# Changing a minibinder against a clostridial ribonuclease P protein

The target is the ribonuclease P protein component from Clostridia.

Target sequence: MVMKKTKMLKKNYEFKKVLTKGKCFSGKYIMAFIQKNNSKRLNFLGLAISTKVCKAVGRNRLKRLIRESYLLEESKIPEGYSIVFLWNKREKPENAYFKNIYDDVKKIFSKAELYSEKG

Starting binder sequence: KLKELLEKYDPTEEEFEKEKGKFGFFEEILMKLILRIKKGEYSEDLEKAAEYFAEDIDDEYDFDFN

Predicted starting complex, target first:
């Protein structure tokens, strides 16, 4: 799957910037920090999961679910945002299905007002 | 819960800037979140995030760089 308007965050300091300065929005299974960045044409995406949540294979599955859910909504949100998603470690990974992760992404973007009504 | 967190972690902006390089990655994030809350930036989600990082302060994270 190809992200057309989004690049991945690549450095720890990029994650730290979003996590320290971004606004926080929670769903049931994931939470996100969202920061307006200086790029007017690109979004940036970060995925971070505590190693205590599950083994690496399971964490890669969770990242994939989040990334795929983000991609379905990429065209519906404004450009110029940096977003870091985190797994809610109080939730078990086996409860993660695409539908409920996707619902969380939509809930988070709605709470962040990224689906702004065109008035 | 927020009361307990603020009693345990009570940074000032001066202390944060003075000791910035000495914090672990998530410790620095937590201290900054607490400072934002003390300045009046409060939400239930921000409180949840602060509690989350306090539980994970020594955790390792699997960052997806690709």
């Amino acid at each position: 799957m190809v992200m057309k308007k989004t690049k991945m965050l690549k450095k720890n300091y990029e994650f730290k910037k979003v996590l320290t300065k971004g606004k926080c929005f929670s769903g049931k299974y994931i939470m996100a920090f969202i920061q307006k960045n200086n790029s007017k044409r690109l979004n940036f995406l970060g995925l971070a999961i505590s190693t205590k949540v599950c083994k690496a294979v399971g964490r890669n599955r969770l990242k994939r679910l989040i990334r795929e859910s983000y991609l379905l909504e990429e065209s519906k949100i404004p450009e110029g945002y940096s977003i870091v998603f985190l797994w809610n470690k109080r939730e078990k990974p086996e409860n993660a299905y695409f539908k409920n992760i996707y619902d969380d992404v939509k809930k988070i973007f709605s709470k962040a007002e990224l689906y702004s009504e065109k008035g | 819960k927020l009361k307990e967190l603020l009693e345990k972690y009570d940074p000032t902006e001066e202390e944060f800037e003075k000791e910035k390089g000495k914090f672990g990655f998530f410790e620095e994030i937590l201290m900054k979140l607490i400072l934002r809350i003390k300045k009046g930036e409060y939400s239930e989600d921000l409180e949840k995030a602060a509690e989350y990082f306090a539980e994970d302060i020594d955790d390792e994270y699997d960052f997806d760089f690709n």

Every structure and binding effect described here, however believable, is computed rather than measured.

## Round 1: Y52F/D59A/E60D

What does Y52F/D59A/E60D do to the starting design?

Prediction: The modelled interface holds level, so the starting design remains the incumbent, the best so far. In binder helix 4, F52 lacks tyrosine's hydroxyl and keeps contact with target M31 but not K89, which gains a salt bridge to binder E55. In the following loop, A59 loses the hydrogen bond to target S50, while D60 preserves the backbone bonding to target T51.

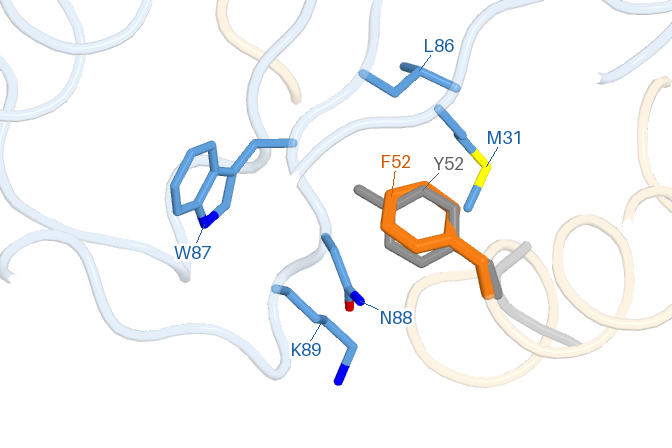
Y52F, with the old side chain in gray, the new one in orange, and target residues including M31 and K89 in blue. Dashes in these pictures mark polar contacts in a single prediction; the description keeps to bonds found in a majority of the models.

## Round 2: D45W/A49W/F65W

How does the binder fare with D45W/A49W/F65W?

Prediction: The modelled interface deteriorates sharply, and the changes are dropped. Previously, binder D45 bonded to target S26 and K111, A49 touched target F33, and F65 lay against target K10, K11 and F15. The variant cannot be placed reliably, so its contacts are unknown. Tryptophan's bulk may be the obstacle, but no single change can be blamed.

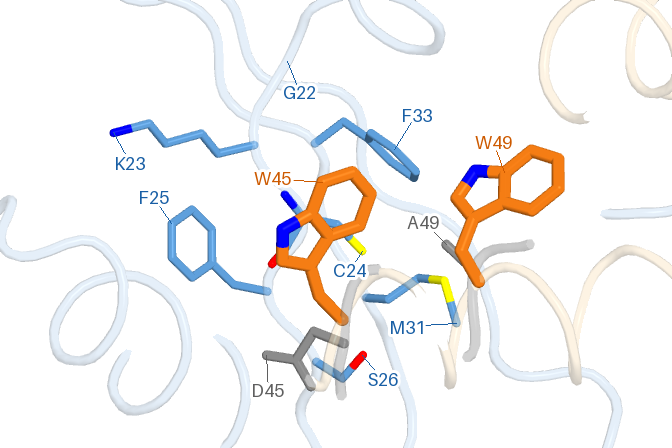
D45W and A49W, laid onto the earlier design's pose, near target C24, F25, S26 and F33.

## Round 3: A50V/Y61L

What follows from A50V/Y61L?

Prediction: The modelled interface improves greatly, and both changes enter the incumbent. V50, in binder helix 4, has no persistent target contact, like the alanine before it. On the binder's strand, L61 keeps tyrosine's contacts with target A48, S50 and L86 and gives up I49. A smaller, nonpolar side chain may suit this largely hydrophobic patch, though V50 could also contribute from within the binder.

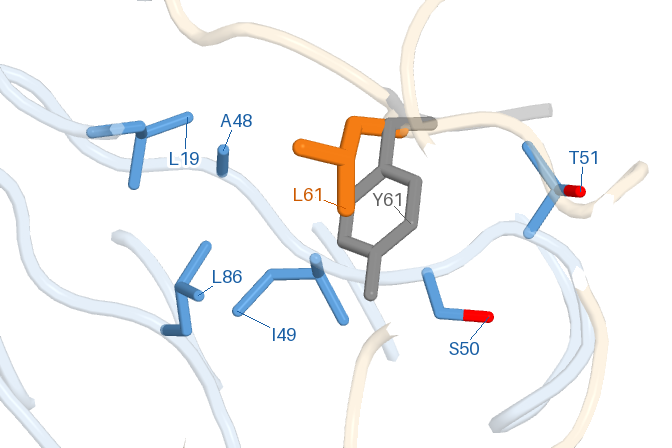
Y61L beside target A48, I49, S50 and L86.

## Round 4: F26E/A49F

Where does F26E/A49F lead?

Prediction: The modelled interface deteriorates badly, and the incumbent stays. In binder helix 3, E26 loses a glancing contact with target K89. In helix 4, F49 reaches target M31 and L86 as well as alanine's partners C24 and F33, but binder Y52 loses its packing against target L86 and K89. The ring may crowd a place where the helix needs to sit close.

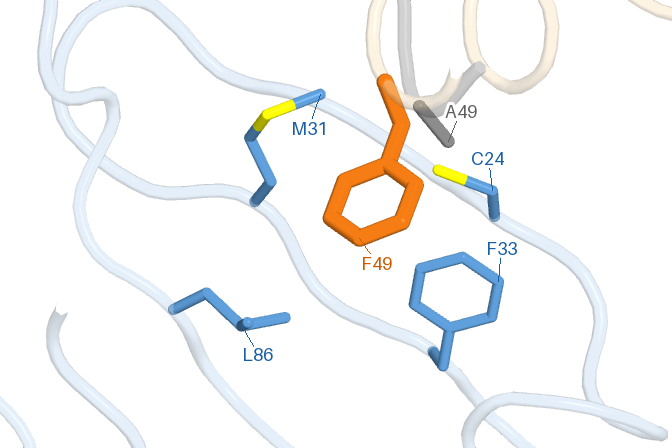
A49F among target C24, M31, F33 and L86.

## Round 5: F63L/F65N

What is the effect of F63L/F65N?

Prediction: The modelled interface is essentially unchanged, and neither change is kept. On the binder's strand, L63 still meets target N12 and F15 but leaves A48. In the tail, N65 gives up target K11 and F15 while hydrogen bonding to the backbone of K10. Neither ring appears essential.

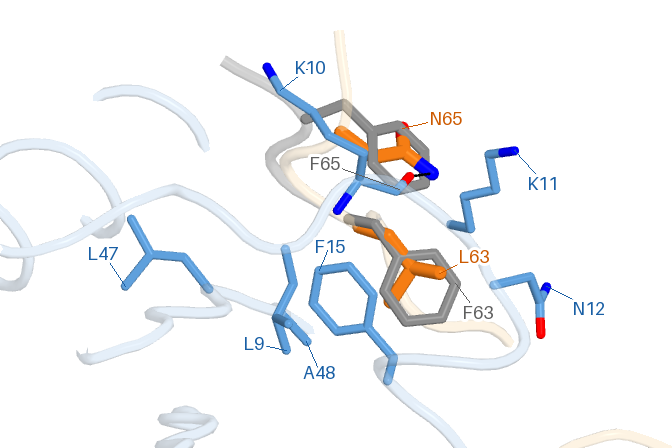
F63L and F65N beside target K10, K11, N12, F15 and A48.

## Round 6: D62W/D64W

What happens with D62W/D64W?

Prediction: The modelled interface deteriorates, leaving the incumbent in place. The binder's aspartates paired backbone to backbone with target I49 and L47 and formed salt bridges with target R59, K63 and R67. All of those bonds disappear: W62 rests against target T51, and W64 only grazes target T51 and K63. Lost strand pairing and lost charge matching probably share the blame.

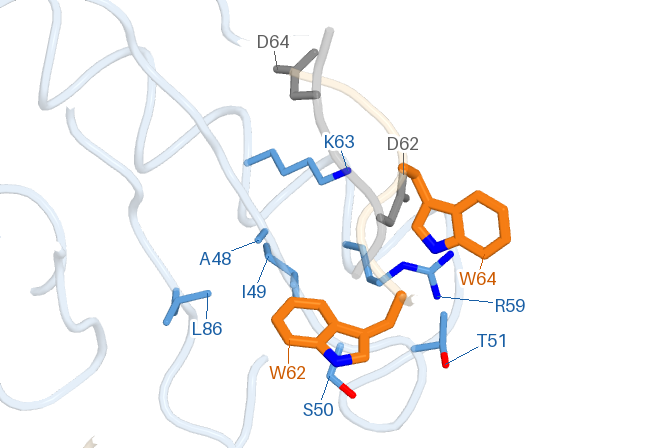
D62W and D64W near target I49, T51, R59 and K63, with the old binder laid onto the new pose.

## Round 7: D45F/E60H/D64F

How does D45F/E60H/D64F compare with the incumbent?

Prediction: These changes make the modelled interface deteriorate and are discarded. Binder F45 retains only target F25, losing the bonds to S26 and K111. H60 keeps its backbone pairing, as does F64, which spreads across target I49, R59 and N60 but forfeits the salt bridge to R67. The added surface apparently fails to repay the lost polar bonds.

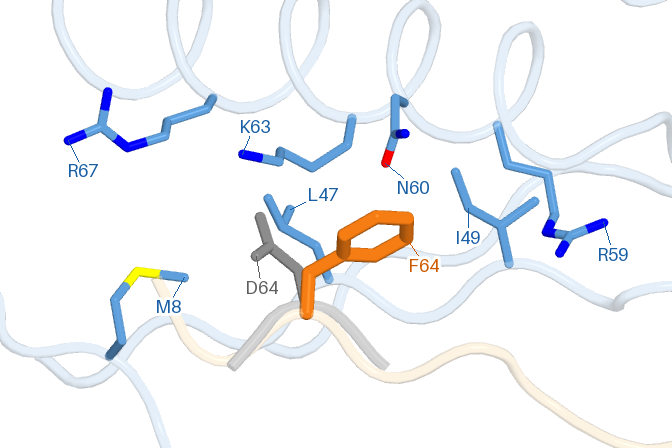
D64F beside target L47, I49, R59, N60, K63 and R67.

## Round 8: I29V/F65N

What comes of I29V/F65N?

Prediction: The modelled interface stays about level, and the incumbent stands. In binder helix 3, V29 is a carbon smaller than isoleucine yet still reaches target L19 and T20. N65 again holds target K10 while releasing K11 and F15.

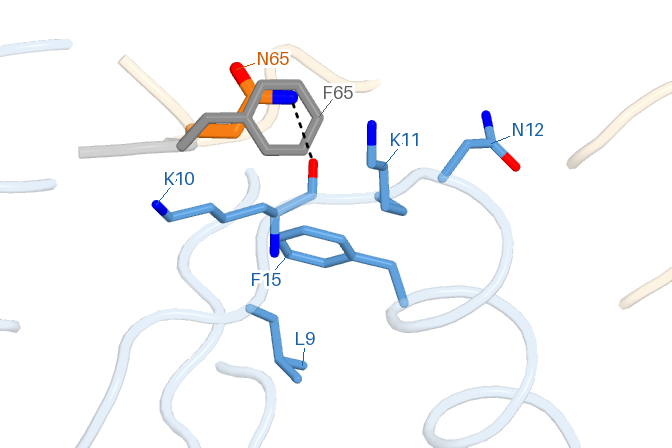
F65N near target K10, K11 and F15.

## Round 9: F16Y/I29V/F63L

How does the design respond to F16Y/I29V/F63L?

Prediction: The modelled interface improves, making this the new incumbent. Y16, in binder helix 2, now brushes target T20. V29 keeps target L19 and T20, L63 keeps target N12, F15 and A48, and binder F53 gains target L19. Both I29V and F63L were neutral when paired with F65N, so the gain could come from Y16 or from the combination with F65 intact. The contacts do not settle it.

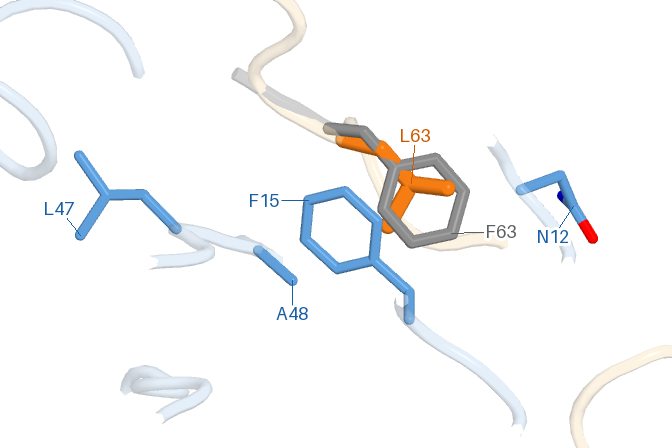
F63L beside target N12, F15, L47 and A48.

## Round 10: F26T/I57P/F65N

What does F26T/I57P/F65N bring?

Prediction: There is no clear shift in the modelled interface, so nothing is carried forward. Neither T26 in binder helix 3 nor P57 in the loop after helix 4 engages the target consistently. N65 once more trades the ring's broad contact for a side-chain hydrogen bond to the backbone of target K10.

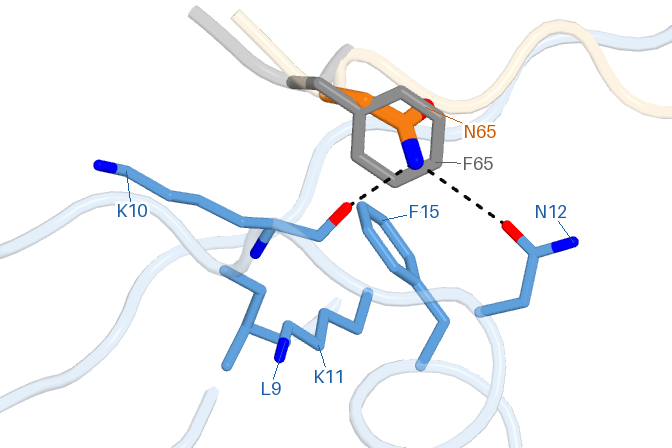
F65N alongside target residues L9 to N12 and F15.

## Round 11: D59A/E60D/F65Y

How does D59A/E60D/F65Y turn out?

Prediction: The modelled interface deteriorates, and the incumbent is retained. Binder A59 and D60 lose the loop's contacts with target S50, T51, K52 and K89. Y65 leaves target K10 and K11, hydrogen bonds to N12 and lies against F15 and A48. The same loop changes were tolerated in round 1, which casts suspicion on the shifted tail, although the surrounding design also differs.

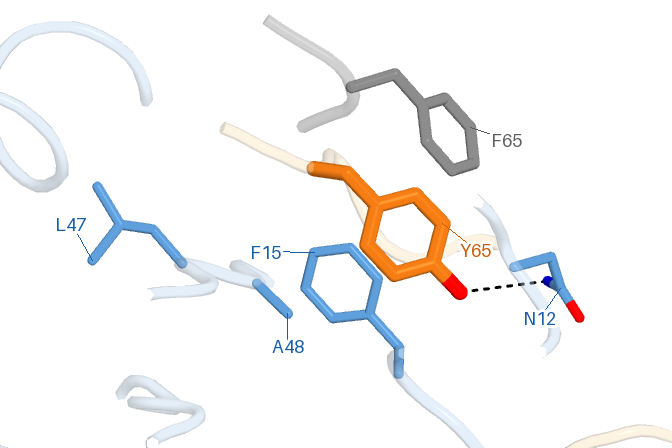
F65Y near target N12, F15 and A48, with the old binder laid onto the new pose.

## Round 12: A49Y/D59I

What results from A49Y/D59I?

Prediction: The modelled interface deteriorates steeply, and both changes are set aside. Binder Y49 adds target M31 to C24 and F33, while nonpolar I59 loses the hydrogen bond to target S50 and the salt bridge to K89. Every large ring tried at binder position 49 has accompanied a large decline, suggesting limited room, though none was tested alone.

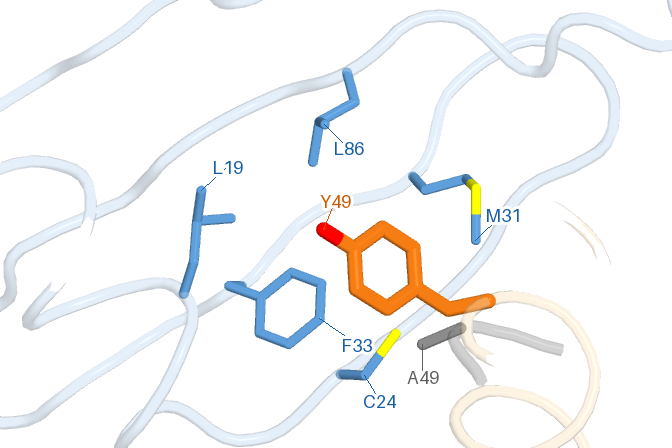
A49Y among target L19, C24, M31, F33 and L86.

## Round 13: D58N/F65N

Where does D58N/F65N leave the design?

Prediction: The modelled interface remains much as it was, and the incumbent continues. Binder loop position 58 has no lasting target contact, whether charged or neutral. N65 bonds to the backbone of target K10 as before, which may offset its departure from K11 and F15.

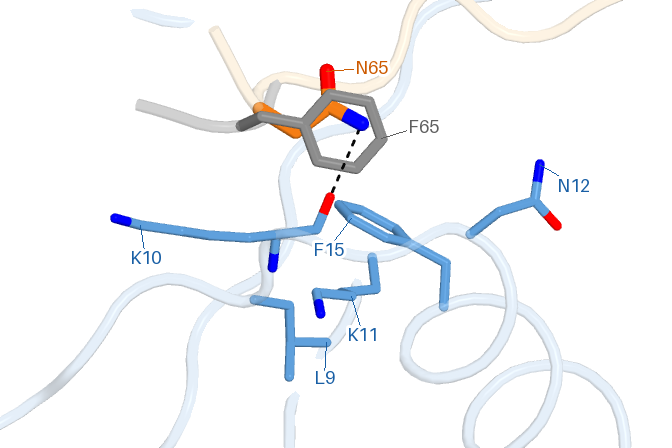
F65N with target K10, K11, N12 and F15.

## Round 14: F25L/L46I/L61F

What difference does F25L/L46I/L61F make?

Prediction: On balance the modelled interface holds steady, and the changes are not adopted. In binder helix 3, L25 keeps target K16 but loses N12 and L19. I46 skims target C24, as leucine did. F61 leaves target S50 but adds L19 and I49, so gains on the strand may cancel losses on the helix.

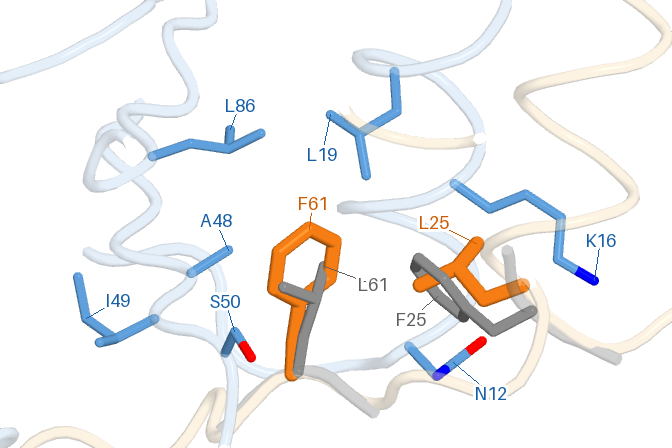
L61F and F25L near target N12, K16, L19, A48, I49 and L86.

## Round 15: E27G/V29I/L61Y

How does E27G/V29I/L61Y perform?

Prediction: The modelled interface deteriorates severely, so the incumbent stays. Binder position 27 remains off the interface, although glycine could loosen its helix, and I29 touches the same target residues as valine. Y61 adds target I49 to A48, S50 and L86, while binder F25 and F53 lose target L19. Since phenylalanine was tolerated at binder position 61, tyrosine's hydroxyl is a likelier culprit than its ring.

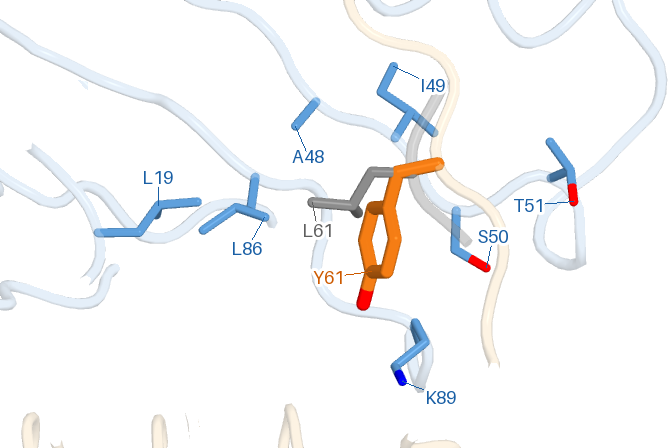
L61Y beside target L19, A48, I49, S50 and L86.

## Round 16: D45S/D59E

What is the outcome of D45S/D59E?

Prediction: The modelled interface comes out about even, and the incumbent is kept. Binder S45 loses the salt bridge to target K111 but hydrogen bonds to both the backbone and side chain of target S26. The longer E59 preserves aspartate's bonds to target S50 and K89. Both seem to fill much the same polar roles as before.

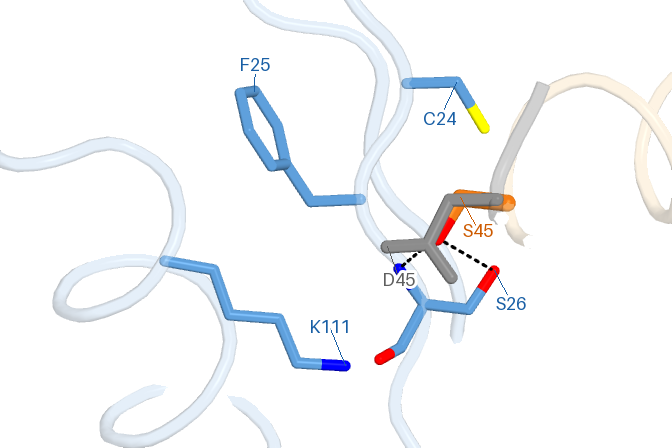
D45S beside target C24, F25, S26 and K111.

## Round 17: L61Y/L63M

How does the binder take L61Y/L63M?

Prediction: The modelled interface deteriorates greatly, and neither change is kept. Binder Y61 gains a hydrogen bond to target K89, but M63 loses target N12, F53 loses target L19, and F65 loses its backbone bond to target K10. The echo of round 15 points to tyrosine, though methionine may contribute.

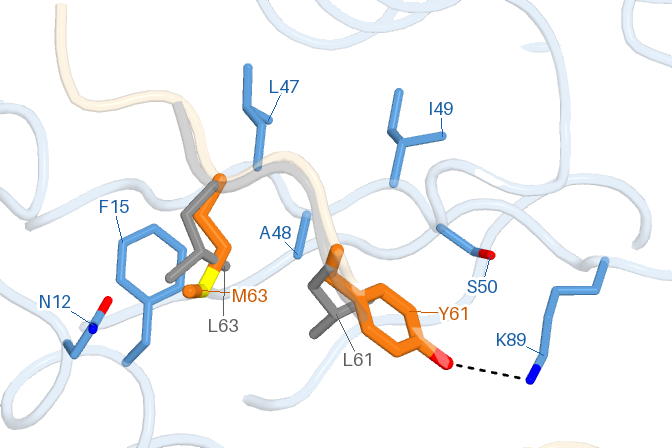
L61Y and L63M near target N12, F15, A48, S50 and K89.

## The design with F16Y/I29V/A50V/Y61L/F63L

The best design combines the changes of rounds 3 and 9, and its modelled interface is confidently placed and greatly improved over the start.

Final binder sequence: KLKELLEKYDPTEEEYEKEKGKFGFFEEVLMKLILRIKKGEYSEDLEKAVEYFAEDIDDELDLDFN

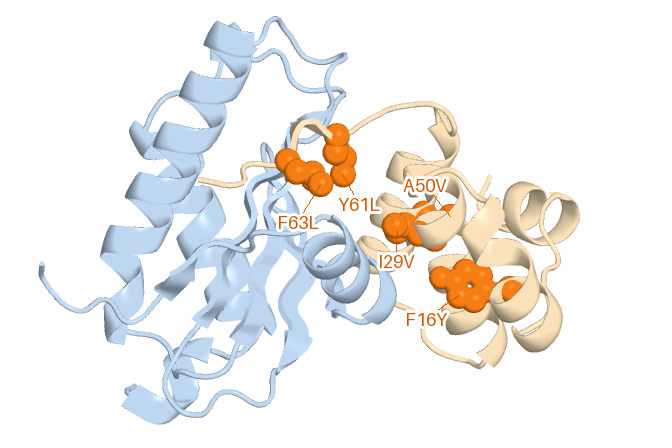
The whole final complex, with the target pale blue, the binder pale orange, and side chains that differ from the start as orange spheres.

## What does this target want from a binder?

The predictions favor a binder whose backbone at positions 60, 62 and 64 pairs with target T51, I49 and L47, with acidic D62 and D64 facing target R59, K63 and R67. Between them, they favor nonpolar side chains at binder positions 61 and 63, both leucine in the best design. Binder position 65 accepts phenylalanine or asparagine beside target K10.

On the binder's helices, they favor hydrophobic residues at 25, 29, 33 and 53 around target K16, L19, T20 and F33, and a small alanine at 49 against target C24 and F33. Aspartate or serine at binder position 45 can bond to target S26, and an acid at loop position 59 can reach target S50 and K89.

Although these lessons are inferred from combined changes, the predictions argue against large rings at binder position 49, tyrosine at 61, and aromatic replacements for the aspartates at 45, 62 and 64.